Side-chain requirements of a nanobody directed at a MarR family regulator

The target was a MarR family transcriptional regulator from Sphingomonadales, possibly a single domain of it. Its binding site combined helical residues, among them Val44, Arg45, Lys55, Pro56 and Thr59, with strand residues Arg73, Ile75 and Leu83 and a loop bearing Arg80 and Arg81.

Target sequence: MNGDRLDQWTDKLVRYVRSGLPDLTNRQMAMVLLIYRTDGPHTVRGMAKVLAVTKPVVTRALTTLCKLGLARREIDTADRRSLYIRPTEAGTAFLRDLDSMTSPLPNGGSARLAIGSDGKSRS

Starting nanobody sequence: QVQLVESGGGLVQAGGSLRLSCAASGNLGPIQVTGWYRQTPGSQRELVATILEERGLPAGNTNYVDSVKGRFTISGDNAKNTVYLQMSSLKPEDTAVYYCNLIDFDDFGDDYEEYWGQGTQVTVSS

Computed backbone of the complex, before any changes:
């Protein structure tokens, strides 16, 4: 496993947790990323298959995402019998904010998160 | 078993207003799409407006055909299991039989049952 990728993931996750953005479960985050980053159409049945979980599990997570404004349901305008899971403006903003939390690695040195107002001299 | 009862149709002068109601009886699931359609003799039914409603969430998305945008408003009343079509600035071209359509989805939004009302006449005189 590439240690640099785990370090970058650690930095991003810590920044996310500190950010004040909604603290999603891993399942909820996976659903957000699937809705916004993969081709649709997305359905509860489809999400359950991709995540290898049951439909009730997907529905509970989707209800939370909808209450947070990070996803919405939409009826297909052509057949009016298919109900899809769709992106929102708030969800696009959430992912943009999350993406912006990547810290660049320092040139020639080990990456570290910045120490806040109570930081000490660096080693 | 769900039944739909439309009301509120009638005769009105051009420029006037009417409010159609579609009341659903029976047990509904947590997700519905209600639509108003209209039909004139010799034509197919055409969609006028839809509303998607989901239990426990704010009022859902609405859609309108271009010819009624700005004049008609679709809305729901959770306490009465009723969907309304507020029609304003009515024109003779709006004269038709108006039908309520309900798509009642299962808990997941994957499967559904479809229901139609009997229709209500709207007549707009010039």
């Amino acid at each position: 496993m590439n240690g640099d990728r785990l370090d970058q993931w650690t930095d991003k996750l810590v920044r996310y947790v500190r950010s004040g953005l909604p603290d999603l479960t891993n399942r909820q985050m996976a659903m957000v990323l699937l809705i916004y980053r993969t081709d649709g159409p997305h359905t509860v049945r489809g999400m359950a298959k991709v995540l290898a979980v049951t439909k009730p599990v997907v529905t509970r997570a989707l209800t939370t995402l909808c209450k947070l404004g990070l996803a919405r349901r939409e009826i297909d305008t052509a057949d009016r019998r298919s109900l899809y899971i769709r992106p929102t403006e708030a969800g696009t903003a959430f992912l943009r904010d999350l993406d912006s939390m990547t810290s660049p690695l320092p040139n020639g040195g080990s990456a570290r998160l910045a120490i806040g107002s109570d930081g000490k001299s660096r080693s | 078993q769900v039944q739909l009862v439309e009301s509120g149709g009638g005769l009105v002068q051009a420029g006037g207003s009417l409010r159609l109601s579609c009341a659903a009886s029976g047990n509904l699931g947590p997700i519905q799409v209600t639509g108003w359609y209209r039909q004139t003799p010799g034509s197919q039914r055409e969609l006028v407006a839809t509303i998607l409603e989901e239990r426990g969430l704010p009022a859902g998305n609405t859609n309108y055909v271009d010819s009624v945008k700005g004049r008609f408003t679709i809305s729901g009343d959770n306490a009465k299991n009723t969907v309304y079509l507020q029609m304003s600035s009515l024109k003779p071209e709006d004269t038709a039989v108006y039908y309520c359509n309900l798509i009642d989805f299962d808990d997941f939004g994957d499967d559904y049952e479809e229901y139609w009302g009997q229709g209500t006449q709207v007549t707009v005189s010039s």

The structures and binding effects described here came from prediction rather than measurement. Numbering is sequential along each chain and follows no antibody scheme. Each design was made by editing the binder then ranked best, the current lead, and was compared with it.

1. Predicted binding after Gly109Tyr and Asp111Arg, both in CDR3, was essentially unchanged. Asp111 had formed a salt bridge with target Arg45, whereas neither new side chain kept a stable contact. Binder Asp107 gained a bridge to target Arg73, which may have compensated. The starting nanobody remained the current lead.

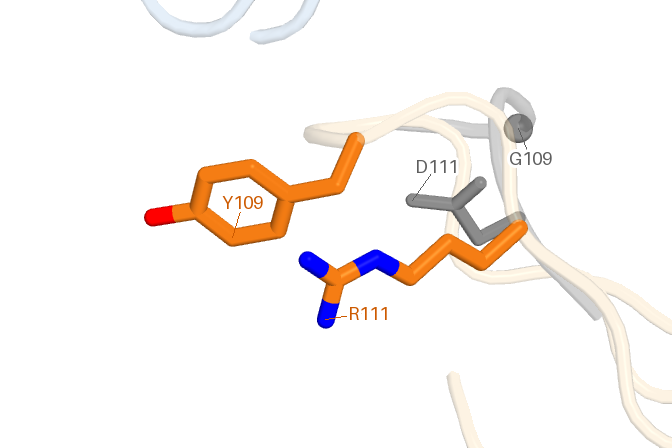
Gly109Tyr and Asp111Arg, with the old binder laid onto the new pose and no target residue near enough to draw; close-ups show old side chains gray, new ones orange and target residues blue. In every panel, a dashed line is a polar contact in that particular model; only those that persist from model to model count as bonds in the text.

2. The CDR3 edits Phe105Glu and Asp111Ser were computed to be strongly destabilizing for binding, and were discarded. Phe105 had rested against target Ile75, Arg81 and Leu83, but the new complex could not be modelled reliably. Because loss of Asp111 had already been tolerated, placing a charge against this partly hydrophobic patch was the likelier cause.

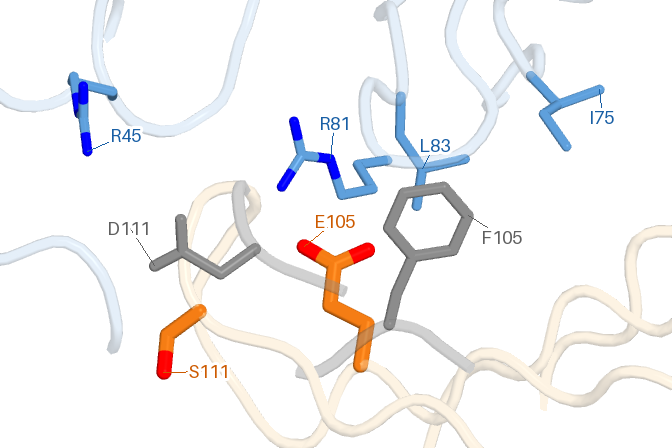
Phe105Glu and Asp111Ser, with target Arg45, Ile75, Arg81 and Leu83.

3. With Phe108His and Asp111Arg in CDR3, affinity was expected to rise. Like phenylalanine, His108 lay against target Val44, Lys55 and Pro56, but a hydrogen bond to Thr59 replaced the backbone bond to Arg73. Arg111 again gave up the bridge to target Arg45. Neither edit was tested alone, and both passed into the current lead.

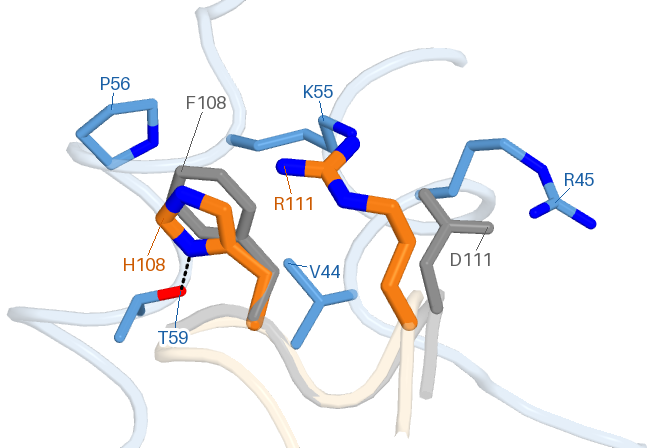
Phe108His and Asp111Arg, with target Val44, Arg45, Lys55, Pro56 and Thr59.

4. Modelled binding after Asp107Glu and Asp110Glu in CDR3 was improved. Asp110 had paired with target Lys55, while Glu110 also bridged to Arg45 and hydrogen-bonded to its backbone. Position 107, previously marginal, gained a backbone hydrogen bond to target Arg73. The longer acids plausibly reached this basic surface more easily, and this design became the current lead.

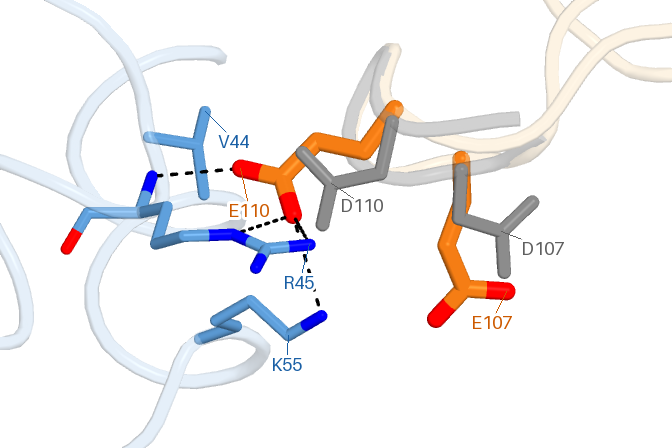
Asp110Glu and Asp107Glu, with target Val44, Arg45 and Lys55.

5. For Leu52Glu in CDR2 with Tyr112Trp in CDR3, the computed verdict was severe destabilization of binding. Leu52 had lain against target Arg73 and Glu74, and Tyr112 had hydrogen-bonded to Arg81. No dependable pose emerged, so repulsion from Glu74 and crowding by tryptophan remained conjectures. The current lead was kept.

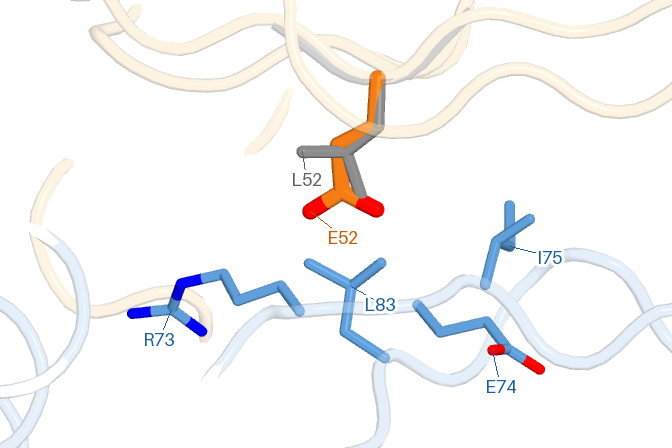
Leu52Glu laid onto the earlier design's pose, with target Arg73, Glu74, Ile75 and Leu83.

6. When the binder carried Phe105Leu and Gly109Thr in CDR3, its predicted affinity fell. Leucine retained target Arg81 and Leu83 but lost Ile75, suggesting that it covered the patch less fully than the ring. Thr109 made no lasting contact, and binder His108 lost its hydrogen bond to target Thr59. Neither edit was retained.

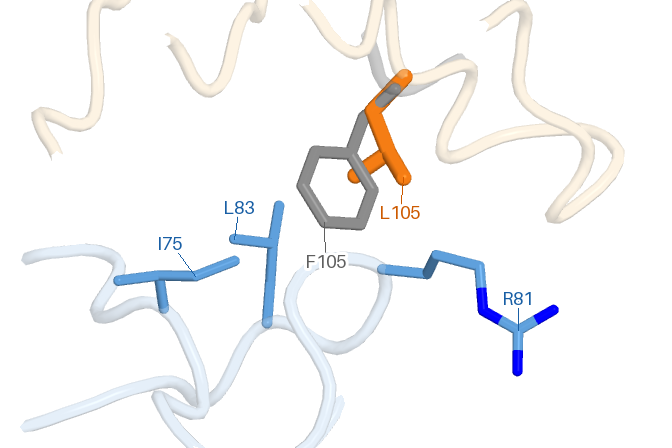
Phe105Leu, with target Ile75, Arg81 and Leu83.

7. Predicted binding after Leu52Ile in CDR2 and Gly109Lys in CDR3 was greatly reduced. Isoleucine preserved leucine's contacts with target Arg73 and Glu74, while Lys109 found no regular partner and framework Tyr37 parted from target Arg80. A positive charge near target Arg73 may have been unfavorable, although the contacts did not establish this. The current lead stood.

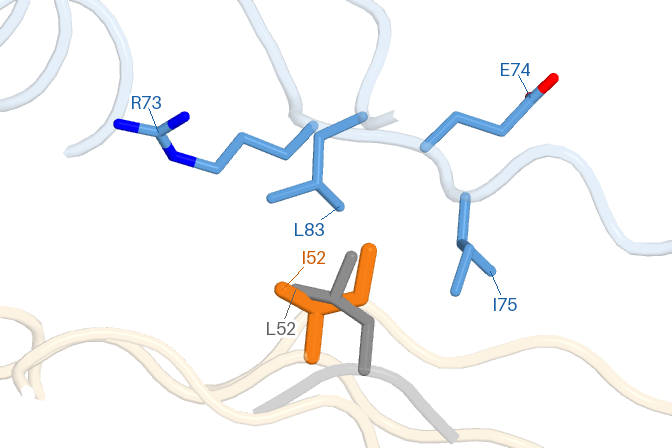
Leu52Ile, with target Arg73, Glu74, Ile75 and Leu83.

8. Ile31Val in CDR1 and Thr50Val in CDR2 were together modelled as destabilizing for binding, and were set aside. Ile31 had nestled against target Arg73 and Leu83, which the shorter valine only grazed. Position 50 lost an already faint contact with target Arg80. Reduced hydrophobic reach at position 31 offered the simpler explanation.

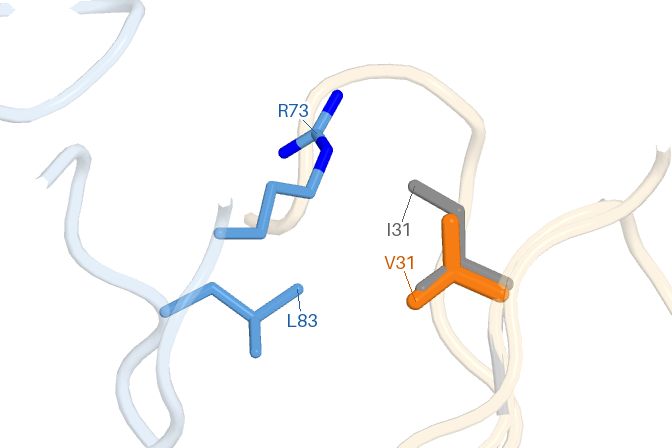
Ile31Val, with target Arg73 and Leu83.

9. With Val33Gln in CDR1 and Phe105Leu in CDR3, affinity was expected to fall sharply. Gln33 still met target Ile75, but brought a polar amide to a hydrophobic partner. Leu105 this time held Ile75 and Leu83 while losing Arg81, again covering less than phenylalanine, and binder Tyr37 lost target Arg80. The current lead was unchanged.

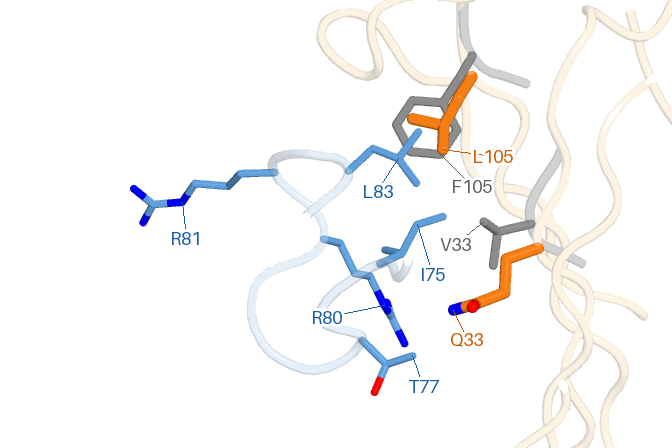
Phe105Leu and Val33Gln, with target Ile75, Thr77, Arg80, Arg81 and Leu83.

10. Computed binding after His108Phe and Tyr112Val in CDR3 was improved, and this design became the current lead. The restored phenylalanine surrendered the hydrogen bond to target Thr59 but added Val44 to its contacts with Lys55 and Pro56. Val112 abandoned tyrosine's interactions with target Arg81. In the resulting model, binder Gly109 and Arg111 formed backbone-to-backbone hydrogen bonds with target Leu83 and Arg81, respectively. A closer fit of the loop may therefore have outweighed the lost contacts, although neither edit could be credited alone.

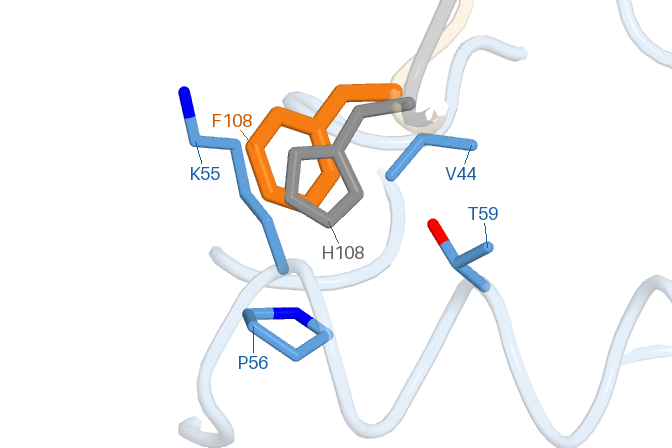
His108Phe, with target Val44, Lys55, Pro56 and Thr59.

11. The CDR3 edits Phe105Tyr and Gly109Tyr were predicted to be highly destabilizing for binding, and were not adopted. Tyr105 hydrogen-bonded to the backbone of target Arg80 but left Ile75 and Ser82. Tyr109 lost glycine's backbone bond to target Leu83. Tyrosine had been tolerated here in the first design, so any cost probably depended on the loop's newer arrangement.

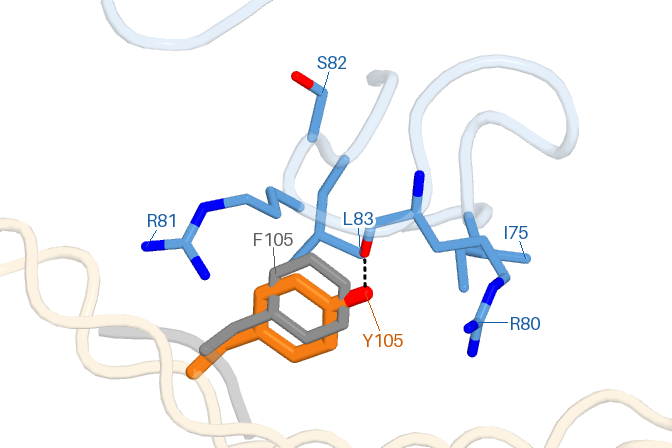
Phe105Tyr, with target Ile75, Arg80, Arg81, Ser82 and Leu83.

12. When the binder carried Ile103Phe and Gly109Asp in CDR3, its modelled affinity dropped steeply. Phe103 kept target Arg80 and added Ile75, while Asp109 bridged to Arg73 and touched Val44 and Leu83. However, the backbone bond to Leu83 disappeared and binder Phe108 lost target Val44. The added contacts apparently did not repay the disturbance, and the current lead remained.

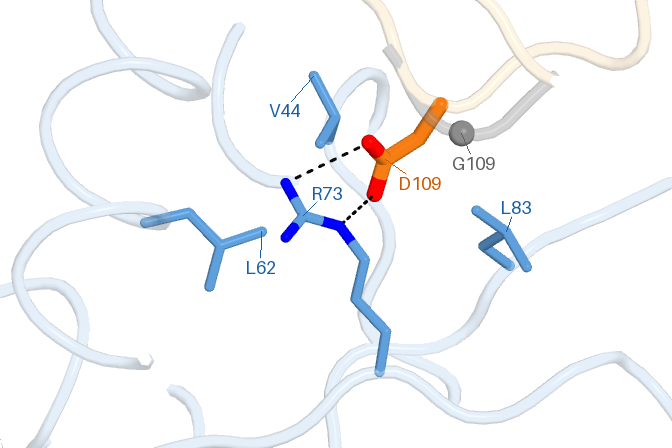
Gly109Asp, with target Val44, Leu62, Arg73 and Leu83.

13. Predicted binding after Leu52Pro in CDR2 and Glu114Asp in CDR3 was much weaker. Asp114 preserved the salt bridge to target Arg80, but proline merely brushed Arg73, where leucine had covered both Arg73 and Leu83. Framework Asn61 also lost its hydrogen bond to the Arg73 backbone, suggesting that proline had distorted this region. Both edits were dropped.

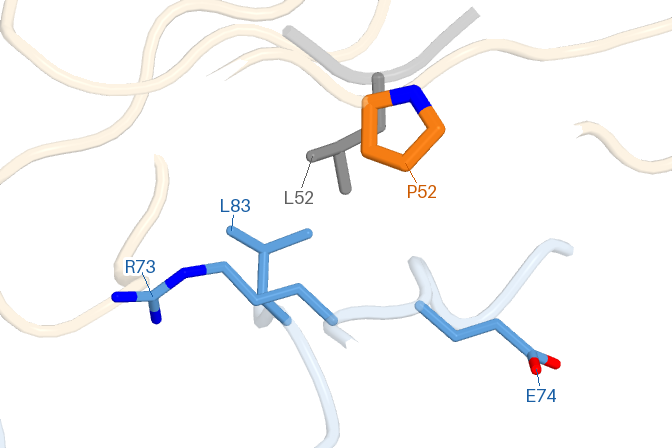
Leu52Pro, with target Arg73, Glu74 and Leu83.

14. For Gly109Ser with Glu110Arg in CDR3, the computed verdict was a large loss of binding, leaving the current lead in place. Glu110 had bridged to target Arg45 and hydrogen-bonded to Ser82, beside the backbone bond made by Gly109. The new binder could not be placed with confidence. Charge reversal probably turned attraction into repulsion, though serine may also have contributed.

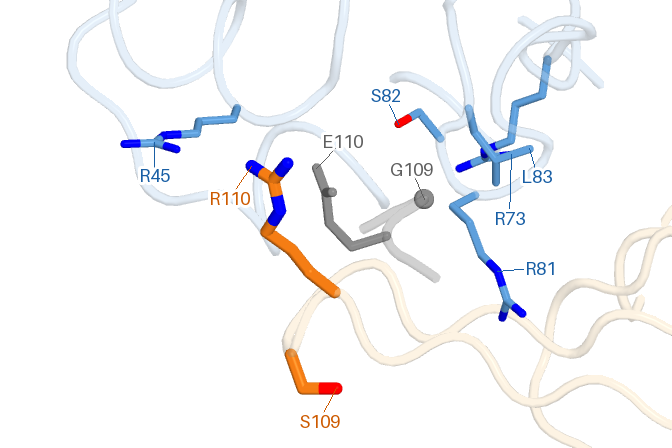
Glu110Arg and Gly109Ser, with target Arg45, Arg73, Arg81, Ser82 and Leu83.

15. With Gly109Ala and Arg111Gln in CDR3, affinity was expected to decline greatly. Both positions lost their backbone bonds, to target Leu83 and Arg81 respectively, and binder Phe108 lost target Val44. Removing the like-charge approach between Arg111 and target Arg81 did not offset this. Even a methyl group at position 109 may have hindered the fit, and the edits were discarded.

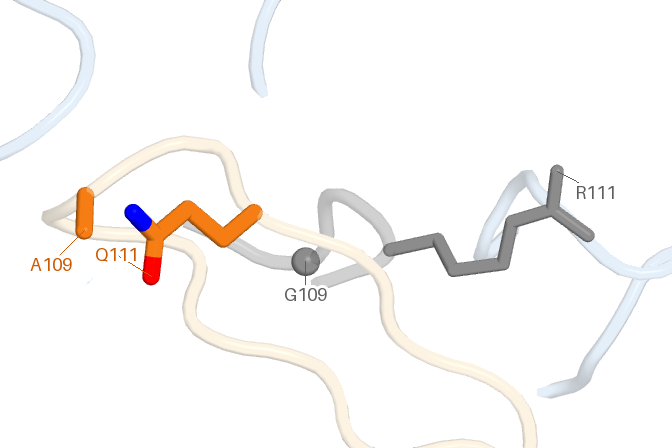
Arg111Gln and Gly109Ala, with the old binder laid onto the new pose and no target residue near enough to draw.

16. Modelled binding after Leu57Ile in CDR2 and Phe108Val in CDR3 was reduced. Ile57 only skimmed target Lys67, against which leucine had rested. Val108 kept target Val44 and Lys55 but no longer reached Pro56. Either loss of packing could have accounted for the decline, and the current lead was retained.

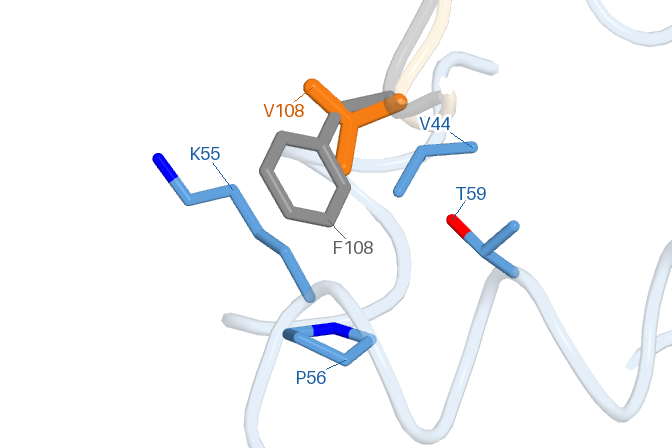
Phe108Val, with target Val44, Lys55, Pro56 and Thr59.

17. Gly56Gln in CDR2 and Phe108Arg in CDR3 were computed to be destabilizing for binding. Gln56 gained a contact with target Thr63, where glycine had only grazed Lys67. Arg108 lost target Val44 and Pro56 and brought positive charge near Arg45 and Lys55, probably the greater penalty. Neither edit was carried forward.

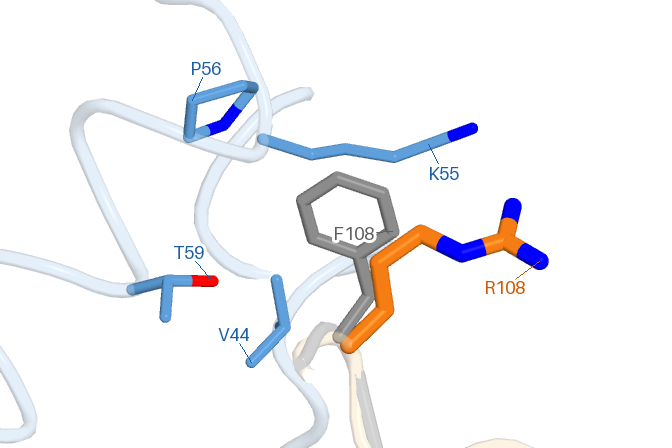
Phe108Arg, with target Val44, Lys55, Pro56 and Thr59.

The best binder overall was design 10, predicted with a confident interface to bind far better than the start. It carried Asp107Glu, Asp110Glu, Asp111Arg and Tyr112Val, with position 108 returned to phenylalanine.

Final nanobody sequence: QVQLVESGGGLVQAGGSLRLSCAASGNLGPIQVTGWYRQTPGSQRELVATILEERGLPAGNTNYVDSVKGRFTISGDNAKNTVYLQMSSLKPEDTAVYYCNLIDFDEFGERVEEYWGQGTQVTVSS

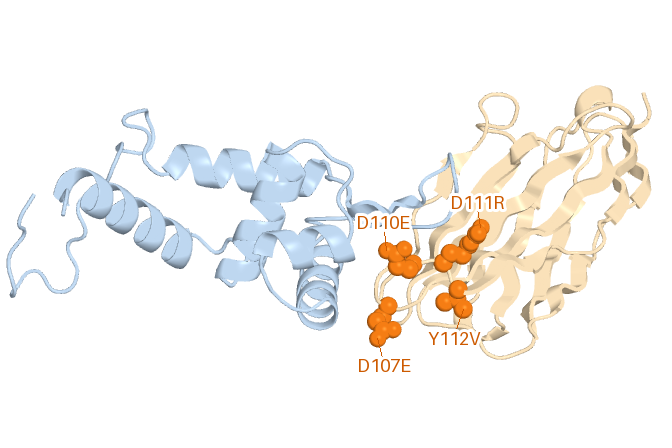
The final complex, with the target pale blue, the binder pale orange and side chains differing from the start as orange spheres.

Although paired edits left individual contributions uncertain, the predictions favored hydrophobic packing supported by well-placed acids. Binder Ile31, Val33, Leu52 and Phe105 covered the target strands around Arg73, Ile75 and Leu83, and designs with smaller, more polar or differently branched residues there fared worse. Position 108 favored an aromatic ring against target Val44, Lys55 and Pro56. Binder Glu54, Glu110 and Glu114 paired with target Arg73, Arg45 and Arg80, respectively, while Glu107 bonded to Thr59 through backbone.

Charge matching alone was insufficient, since the models also favored Gly109 and Arg111 lying backbone to backbone with the target, alongside a small residue at 112. They argued against positive charge at binder positions 108 and 110, against acids at 52 and 105, and, once that backbone pairing had formed, against adding a side chain at 109.